# Nanobody substitutions against a Bacillota DUF1934 protein

The target was a DUF1934 domain-containing protein from Bacillota, and the sequence used may represent one domain of it. The binding site spanned several strands and their adjoining loops, mixing hydrophobic side chains with acidic and polar ones.

Target sequence: MTQFIVLKDKISDQKIYEGEGTISFEGKEKKKIAFHDKQASYIYKLYKDHCEIISESEMKVCLSLYPCQKGAGTIETPFGVIDVTTQTQKYEISEYLIELAYTLSLQGDEQLFHFGLELIEKE

Starting nanobody sequence: ELQLVESGGGLVQAGGSLTVSCAASGRSIILFELGWSRQAPGKERELVAGITLTGVTKYADSVKGRFTISRDNAKNTLYLQMNSLKPEDTAMYYCAASRNIYGLSRTLSNYRYWGQGTQVTVSG

Modelled complex:
Amino acid sequence: MTQFIVLKDKISDQKIYEGEGTISFEGKEKKKIAFHDKQASYIYKLYKDHCEIISESEMKVCLSLYPCQKGAGTIETPFGVIDVTTQTQKYEISEYLIELAYTLSLQGDEQLFHFGLELIEKE
Amino acid sequence: ELQLVESGGGLVQAGGSLTVSCAASGRSIILFELGWSRQAPGKERELVAGITLTGVTKYADSVKGRFTISRDNAKNTLYLQMNSLKPEDTAMYYCAASRNIYGLSRTLSNYRYWGQGTQVTVSG
Repeated sequence: MTQFIVLKDKISDQKIYEGEGTISFEGKEKKKIAFHDKQASYIYKLYKDHCEIISESEMKVCLSLYPCQKGAGTIETPFGVIDVTTQTQKYEISEYLIELAYTLSLQGDEQLFHFGLELIEKE
Repeated sequence: ELQLVESGGGLVQAGGSLTVSCAASGRSIILFELGWSRQAPGKERELVAGITLTGVTKYADSVKGRFTISRDNAKNTLYLQMNSLKPEDTAMYYCAASRNIYGLSRTLSNYRYWGQGTQVTVSG
């Protein structure tokens, strides 16, 4: 089914995406939210105990996030694949909001990311 | 905090070549998208070239085939090699960085870290 969604960078308070998204389900333990524009595609896969975030543009980024734990990820490019690690600080999943804050680490360096994905019911 | 300082600007004849460099300090550039922008007198600042943390590049149409962006993470340095320079390339050149890891930025607002610039003047 389709739903209006907003993806927002909570650090800068900027909207990354606003428009339609596709919501699908795989049993009771998996929810998939997919959306795209001319430049990038995004997939949020919500499992019982973790989630995966997949984005693809000039690079394909795949992150696995576990509440209050370390996770893993990859950045795939035409030139090769780089492994990264994650540490989740905020993990809030509800029917209408997916809010995730995490630190991404590579080679001893790290950065904080904080995104909110809102699912907005159409009337 | 990440700090960026450009160098290597100067006066060059039309058709000539020049390399400008951007030295980063305070933090490693490994997790940053990097870019070059320029601002000619009386013009708006424009993106010239960008490079992802993994080396994927993009260029403005006006410089494709003439300019090459590169990064050396071990030296914490960004480069712009400029060949076949034209008087239209005369501008203050700025190094920039973004925390974006999901692709190449399309607007200047995605770049949060900026250098003070280095002047490139193309005569002839």

All structures and binding outcomes were computed predictions, not measurements. Residues were numbered sequentially along each chain, without an antibody numbering scheme.

In the starting model, the nanobody's CDR1 loop lay along target residues Leu104 to Gln111, CDR2 covered the patch around target Met59 and Thr77, and CDR3 reached target residues including Glu58, Val61 and Phe113. Each round made one substitution in the reference, meaning the best design so far, and was compared with it.

## Round 1: Arg99Lys

Arg99Lys in CDR3 was predicted to bind more weakly than the starting design. The arginine had rested against target Gln111 and hydrogen-bonded to it, whereas the variant could not be placed reliably. Lysine retained the positive charge, so arginine's reach or its broad guanidinium group may have mattered.

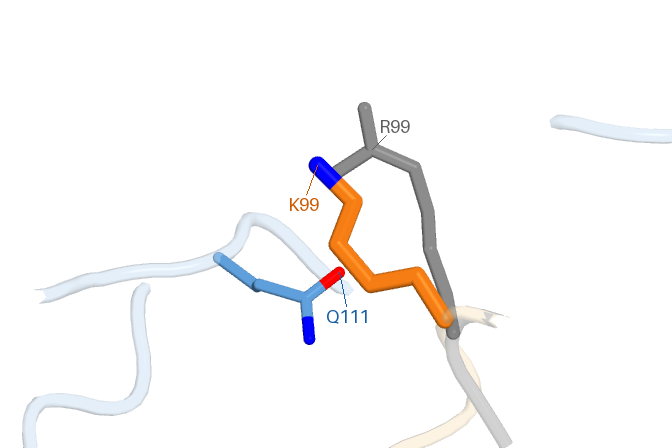
Arg99Lys near target Gln111, overlaid on the reference pose, with the old side chain gray, the new one orange and target residues blue. The close-ups each come from a single predicted structure, whose polar contacts are dashed; a bond that most other predictions lack is treated as absent in the text.

## Round 2: Thr52Ala

Thr52Ala in CDR2 was predicted to be tolerated, scoring about level with the reference, which was retained. Threonine had touched target Met59. The tie suggested that this contact contributed little, although the alanine variant's pose was uncertain.

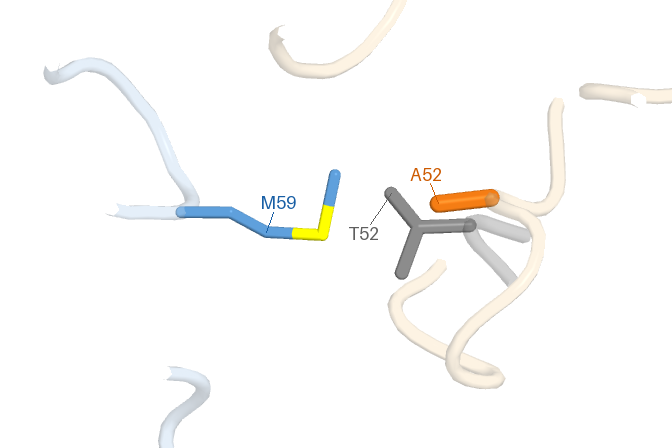
Thr52Ala beside target Met59.

## Round 3: Ile101Met

Ile101Met in CDR3 came out behind in the prediction. Isoleucine had leaned on the ring of target Phe113. No dependable pose emerged for methionine, but its flexible, unbranched chain may have fitted this hydrophobic spot less well than compact isoleucine.

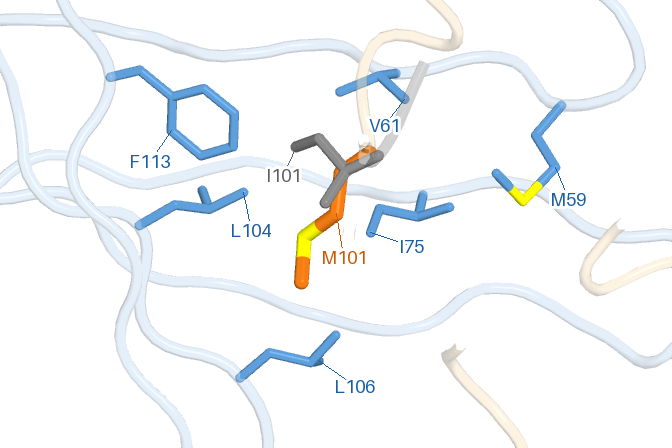
Ile101Met among target residues including Val61, Leu104 and Phe113.

## Round 4: Arg106Gln

With Arg106Gln in CDR3, the design scored below the reference. Arginine had formed a salt bridge with target Glu58 and lain against target Gln39. Neutral glutamine could not supply that charge pairing, a likely reason for the drop, though its own contacts remained unresolved.

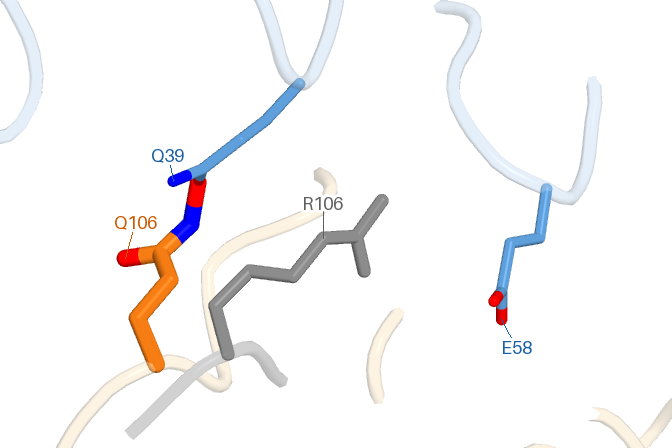
Arg106Gln with target Gln39 and Glu58.

## Round 5: Tyr102Asp

Tyr102Asp in CDR3 was predicted to be damaging. The binder's tyrosine had contacted target Ser55, Val61 and Phe115, with one hydrogen bond to the target's own Tyr102 and another from its backbone to target Ser57. The variant had no trustworthy pose. A short, charged aspartate was probably a poor replacement for an aromatic ring on this partly nonpolar surface.

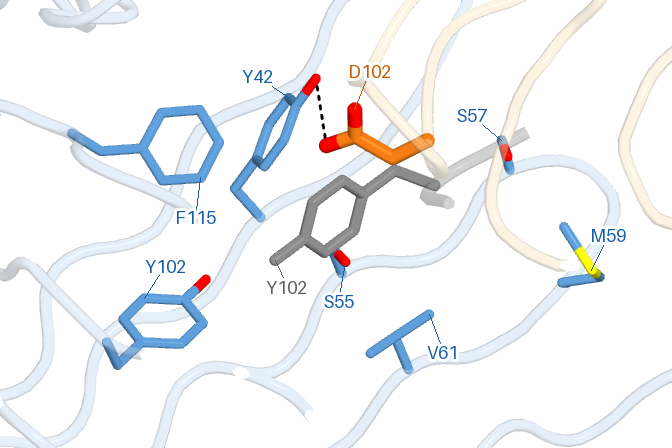
Binder Tyr102Asp among target residues including Ser55, Ser57, Val61, Tyr102 and Phe115.

## Round 6: Val56Gln

The CDR2 substitution Val56Gln was inferior by the score. Valine had nestled against target Glu58, Thr77 and Phe79. A longer, polar side chain may have suited that space less well, but the modelled complex was too uncertain to show how.

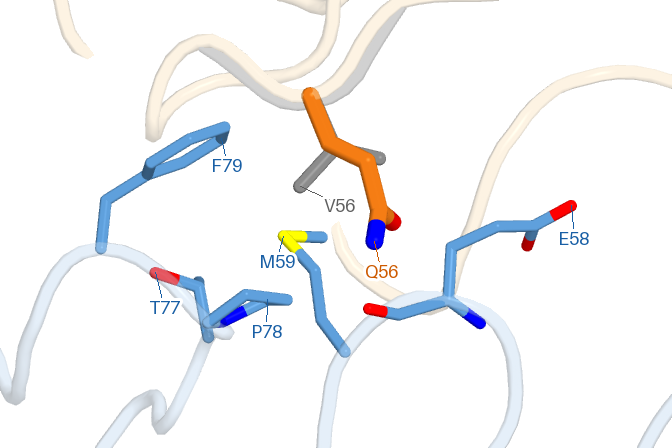
Val56Gln overlaid on the reference pose, near target Glu58, Met59, Thr77, Pro78 and Phe79.

## Round 7: Leu31Ile

Weaker binding was predicted for Leu31Ile in CDR1. Leucine had touched target Leu104, Leu106, Asp109, Glu110 and Gln111, and its backbone had hydrogen-bonded to Gln111. The variant's placement was unreliable. Because the two side chains differ mainly in where they branch, the result pointed to shape as well as hydrophobicity.

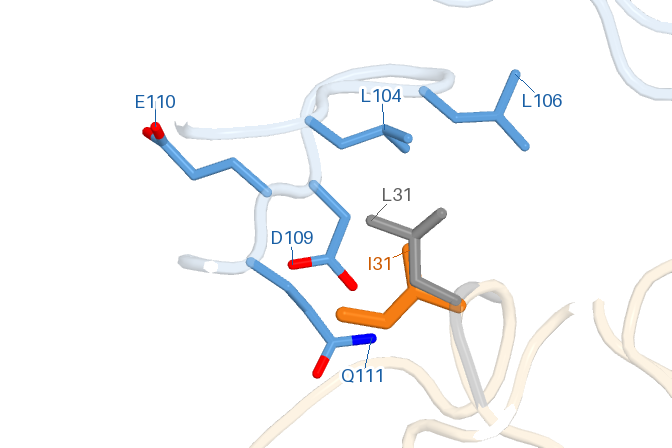
Leu31Ile superimposed on the reference pose, with target Leu104, Leu106, Asp109, Glu110 and Gln111.

## Round 8: Arg112Gln

Arg112Gln in CDR3 came out ahead in the prediction and became the reference. Arginine had only grazed target Ser12, and glutamine made no consistent contact with the target. Elsewhere, binder Phe32 gained a contact with target Gln111. The benefit may have come indirectly from a small loop adjustment, since contacts at the substituted position did not explain it.

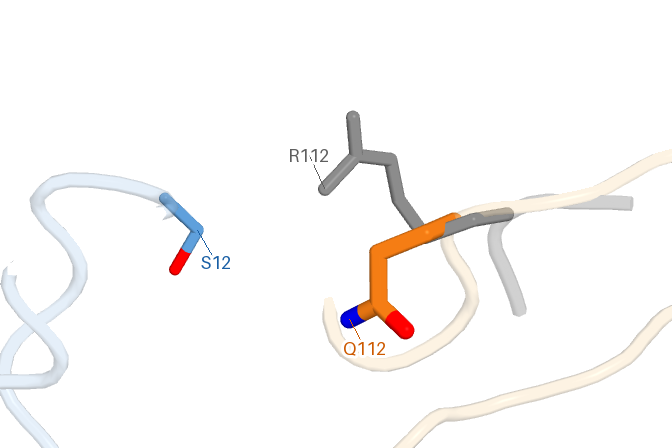
Arg112Gln near target Ser12.

## Round 9: Gly103Ile

Gly103Ile in CDR3 scored below the new reference. Glycine had made only glancing contact with target Ser57, Glu58 and Met59. Isoleucine instead met target Gln39, and binder Arg99 gained a hydrogen bond to the backbone of target Leu112. These gains did not account for the decline; the loop may have needed glycine's small size or backbone freedom.

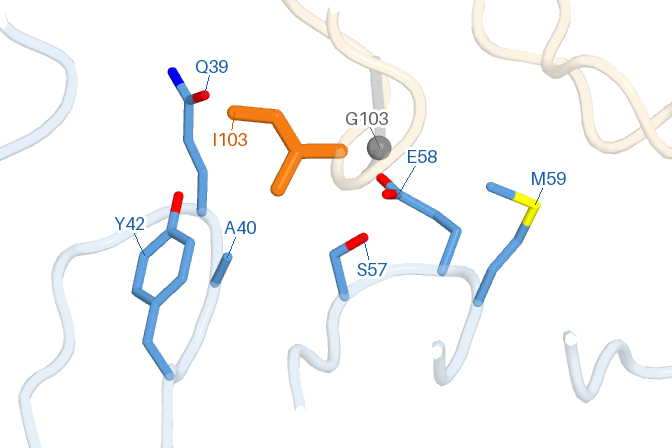
Gly103Ile with target residues including Gln39, Ser57, Glu58 and Met59.

## Round 10: Ile30Arg

The design with Ile30Arg in CDR1 was predicted to bind more tightly and became the reference, keeping Arg112Gln. Arginine preserved isoleucine's packing against target Leu106, Gln107 and Asp109, while adding a hydrogen bond to Gln107 and a salt bridge with Asp109. Binder Ser28 also gained a hydrogen bond to that aspartate. Arginine appeared to suit this mixed surface by combining a nonpolar stem with a charged tip.

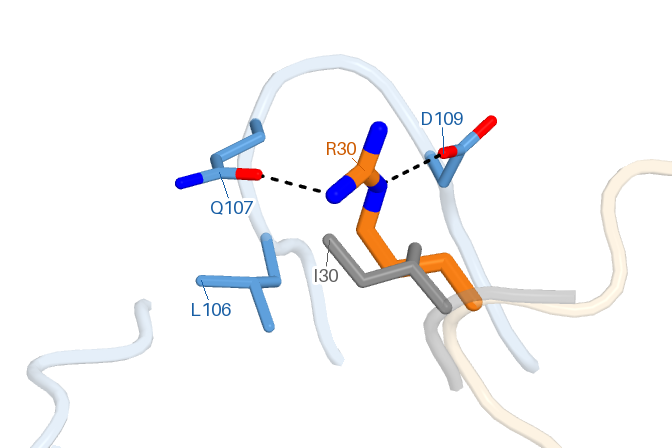
Ile30Arg beside target Leu106, Gln107 and Asp109.

## Round 11: Thr54Ala

Thr54Ala in CDR2 scored far above the reference and was carried forward with Arg112Gln and Ile30Arg. Threonine had contacted target Met59, Thr77 and Ile82, of which alanine kept only Thr77. New packing appeared between binder Leu53 and target Ile75, binder Val56 and target Pro78, and binder Ser28 and target Asp109. Meanwhile, binder Tyr102 lost its backbone hydrogen bond to target Ser57 and its contact with target Phe115. The smaller residue plausibly let CDR2 settle into a better fit that outweighed these losses.

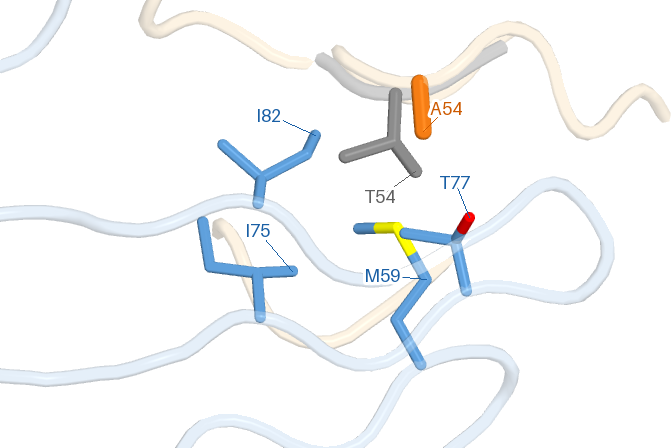
Thr54Ala among target Met59, Ile75, Thr77 and Ile82.

## Round 12: Thr52Ile

The prediction put Thr52Ile in CDR2 behind the updated reference. Both residues touched target Met59, but other contacts shifted. Binder Val56 traded target Pro78 for Met59, and binder Ile101 traded target Val61 for Leu104. Binder Tyr102 left target Tyr42 and regained its backbone bond to target Ser57. Since alanine had been tolerated here, the added bulk probably disturbed the surrounding fit.

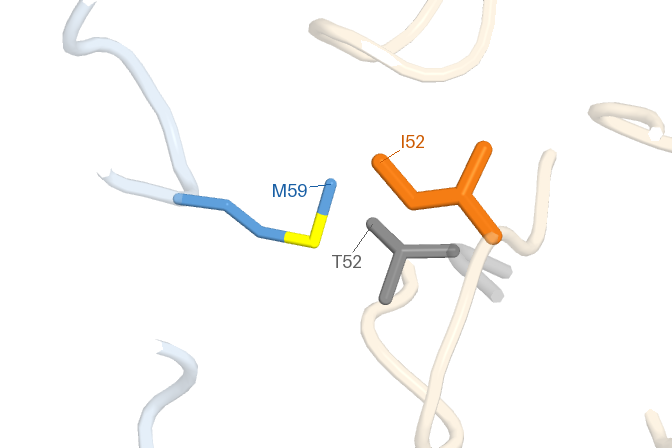
Thr52Ile next to target Met59.

## Round 13: Arg99His

Arg99His in CDR3 was predicted to be severely damaging. In this reference, arginine formed a salt bridge with target Asp9 and lay against target Ile11 and Gln111. Histidine touched Asp9 and Ile11, but replaced the salt bridge with a hydrogen bond and lost Gln111. Hydrogen bonds from binder Arg27 and Tyr102 to the backbones of target Glu110 and Met59, respectively, also disappeared, although the bond to target Ser57 returned. Together with the lysine result, this suggested a need for both arginine's charge and its geometry.

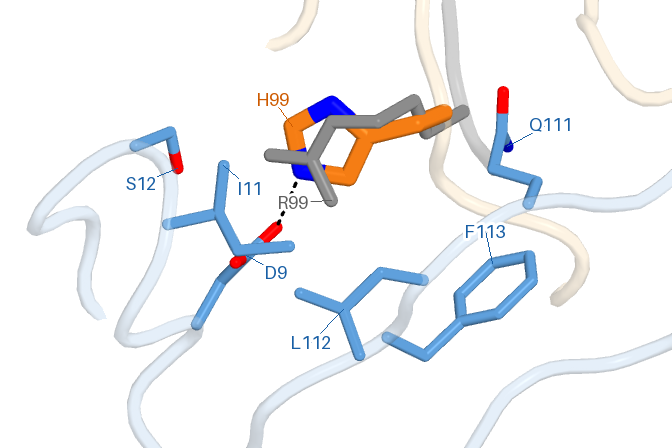
Arg99His with target residues including Asp9, Ile11 and Gln111.

## Round 14: Arg27Lys

Arg27Lys in CDR1 scored about the same as the reference and was not adopted. Lysine kept arginine's hydrogen bond to target Gln111 but lost the one to the backbone of target Glu110. That second bond seemed dispensable, at least with a long, positive side chain still in place.

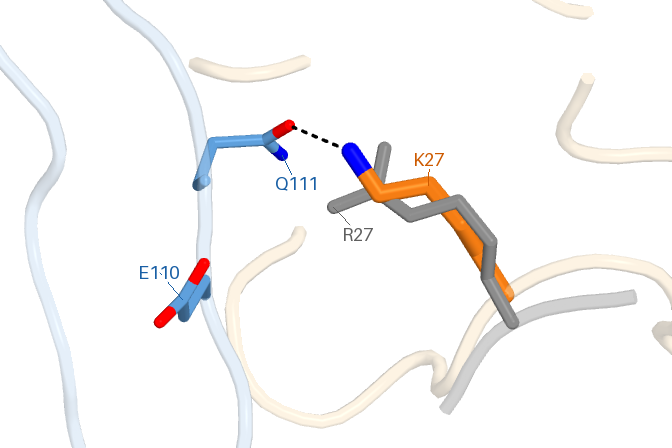
Arg27Lys beside target Glu110 and Gln111.

## Round 15: Gly103Leu

Gly103Leu in CDR3 was inferior to the reference by the score. Like glycine, leucine only brushed the target, in its case at Gln39, Tyr42, Ser57 and Glu58. Binder Tyr102 recovered its contacts with target Ser57, Tyr102 and Phe115, but lost target Tyr42 and a backbone-to-backbone hydrogen bond with target Met59. Binder Ile101 also lost target Val61. As with isoleucine, a bulky residue may have shifted the loop from its preferred position.

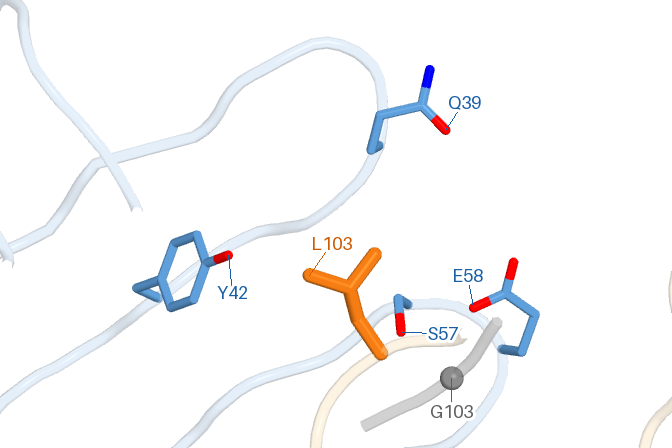
Gly103Leu near target Gln39, Tyr42, Ser57 and Glu58.

## The final design: Ile30Arg, Thr54Ala and Arg112Gln

The best design was the reference from round 11, carrying Ile30Arg, Thr54Ala and Arg112Gln. It scored far above the starting nanobody, and its interface was predicted with confidence.

Final nanobody sequence: ELQLVESGGGLVQAGGSLTVSCAASGRSIRLFELGWSRQAPGKERELVAGITLAGVTKYADSVKGRFTISRDNAKNTLYLQMNSLKPEDTAMYYCAASRNIYGLSRTLSNYQYWGQGTQVTVSG

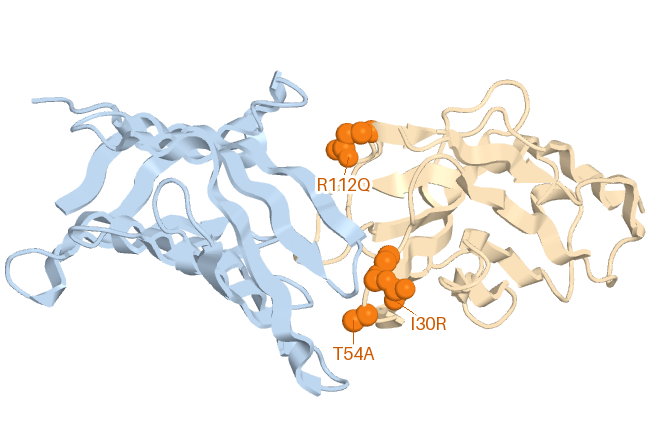
The final complex, with the target pale blue, the binder pale orange and side chains that differ from the start as orange spheres.

## What this target wanted from a binder

The predictions favored arginines at binder positions 30, 99 and 106, paired with target Asp109, Asp9 and Glu58, respectively. Lysine was an acceptable stand-in for arginine at position 27, but not at 99.

They also favored particular hydrophobic shapes: binder Leu31 against target Leu104 and Leu106, compact Val56 beside target Glu58 and Pro78, branched Ile101 against target Val61 and Phe113, and aromatic Tyr102 against target Tyr42, Ser55 and Val61. Backbone hydrogen bonds from binder Tyr102 and Leu104 to target Met59 and Glu58 accompanied this packing.

Elsewhere on the binder, small residues fared best: alanine at 54, glycine at 103, and threonine or alanine at 52. Glutamine was preferred to arginine at peripheral position 112. The predictions argued against adding bulk at 52 or 103, removing the charge at 106, placing glutamine at 56 or aspartate at 102, and treating similar hydrophobic residues as interchangeable at 31 or 101.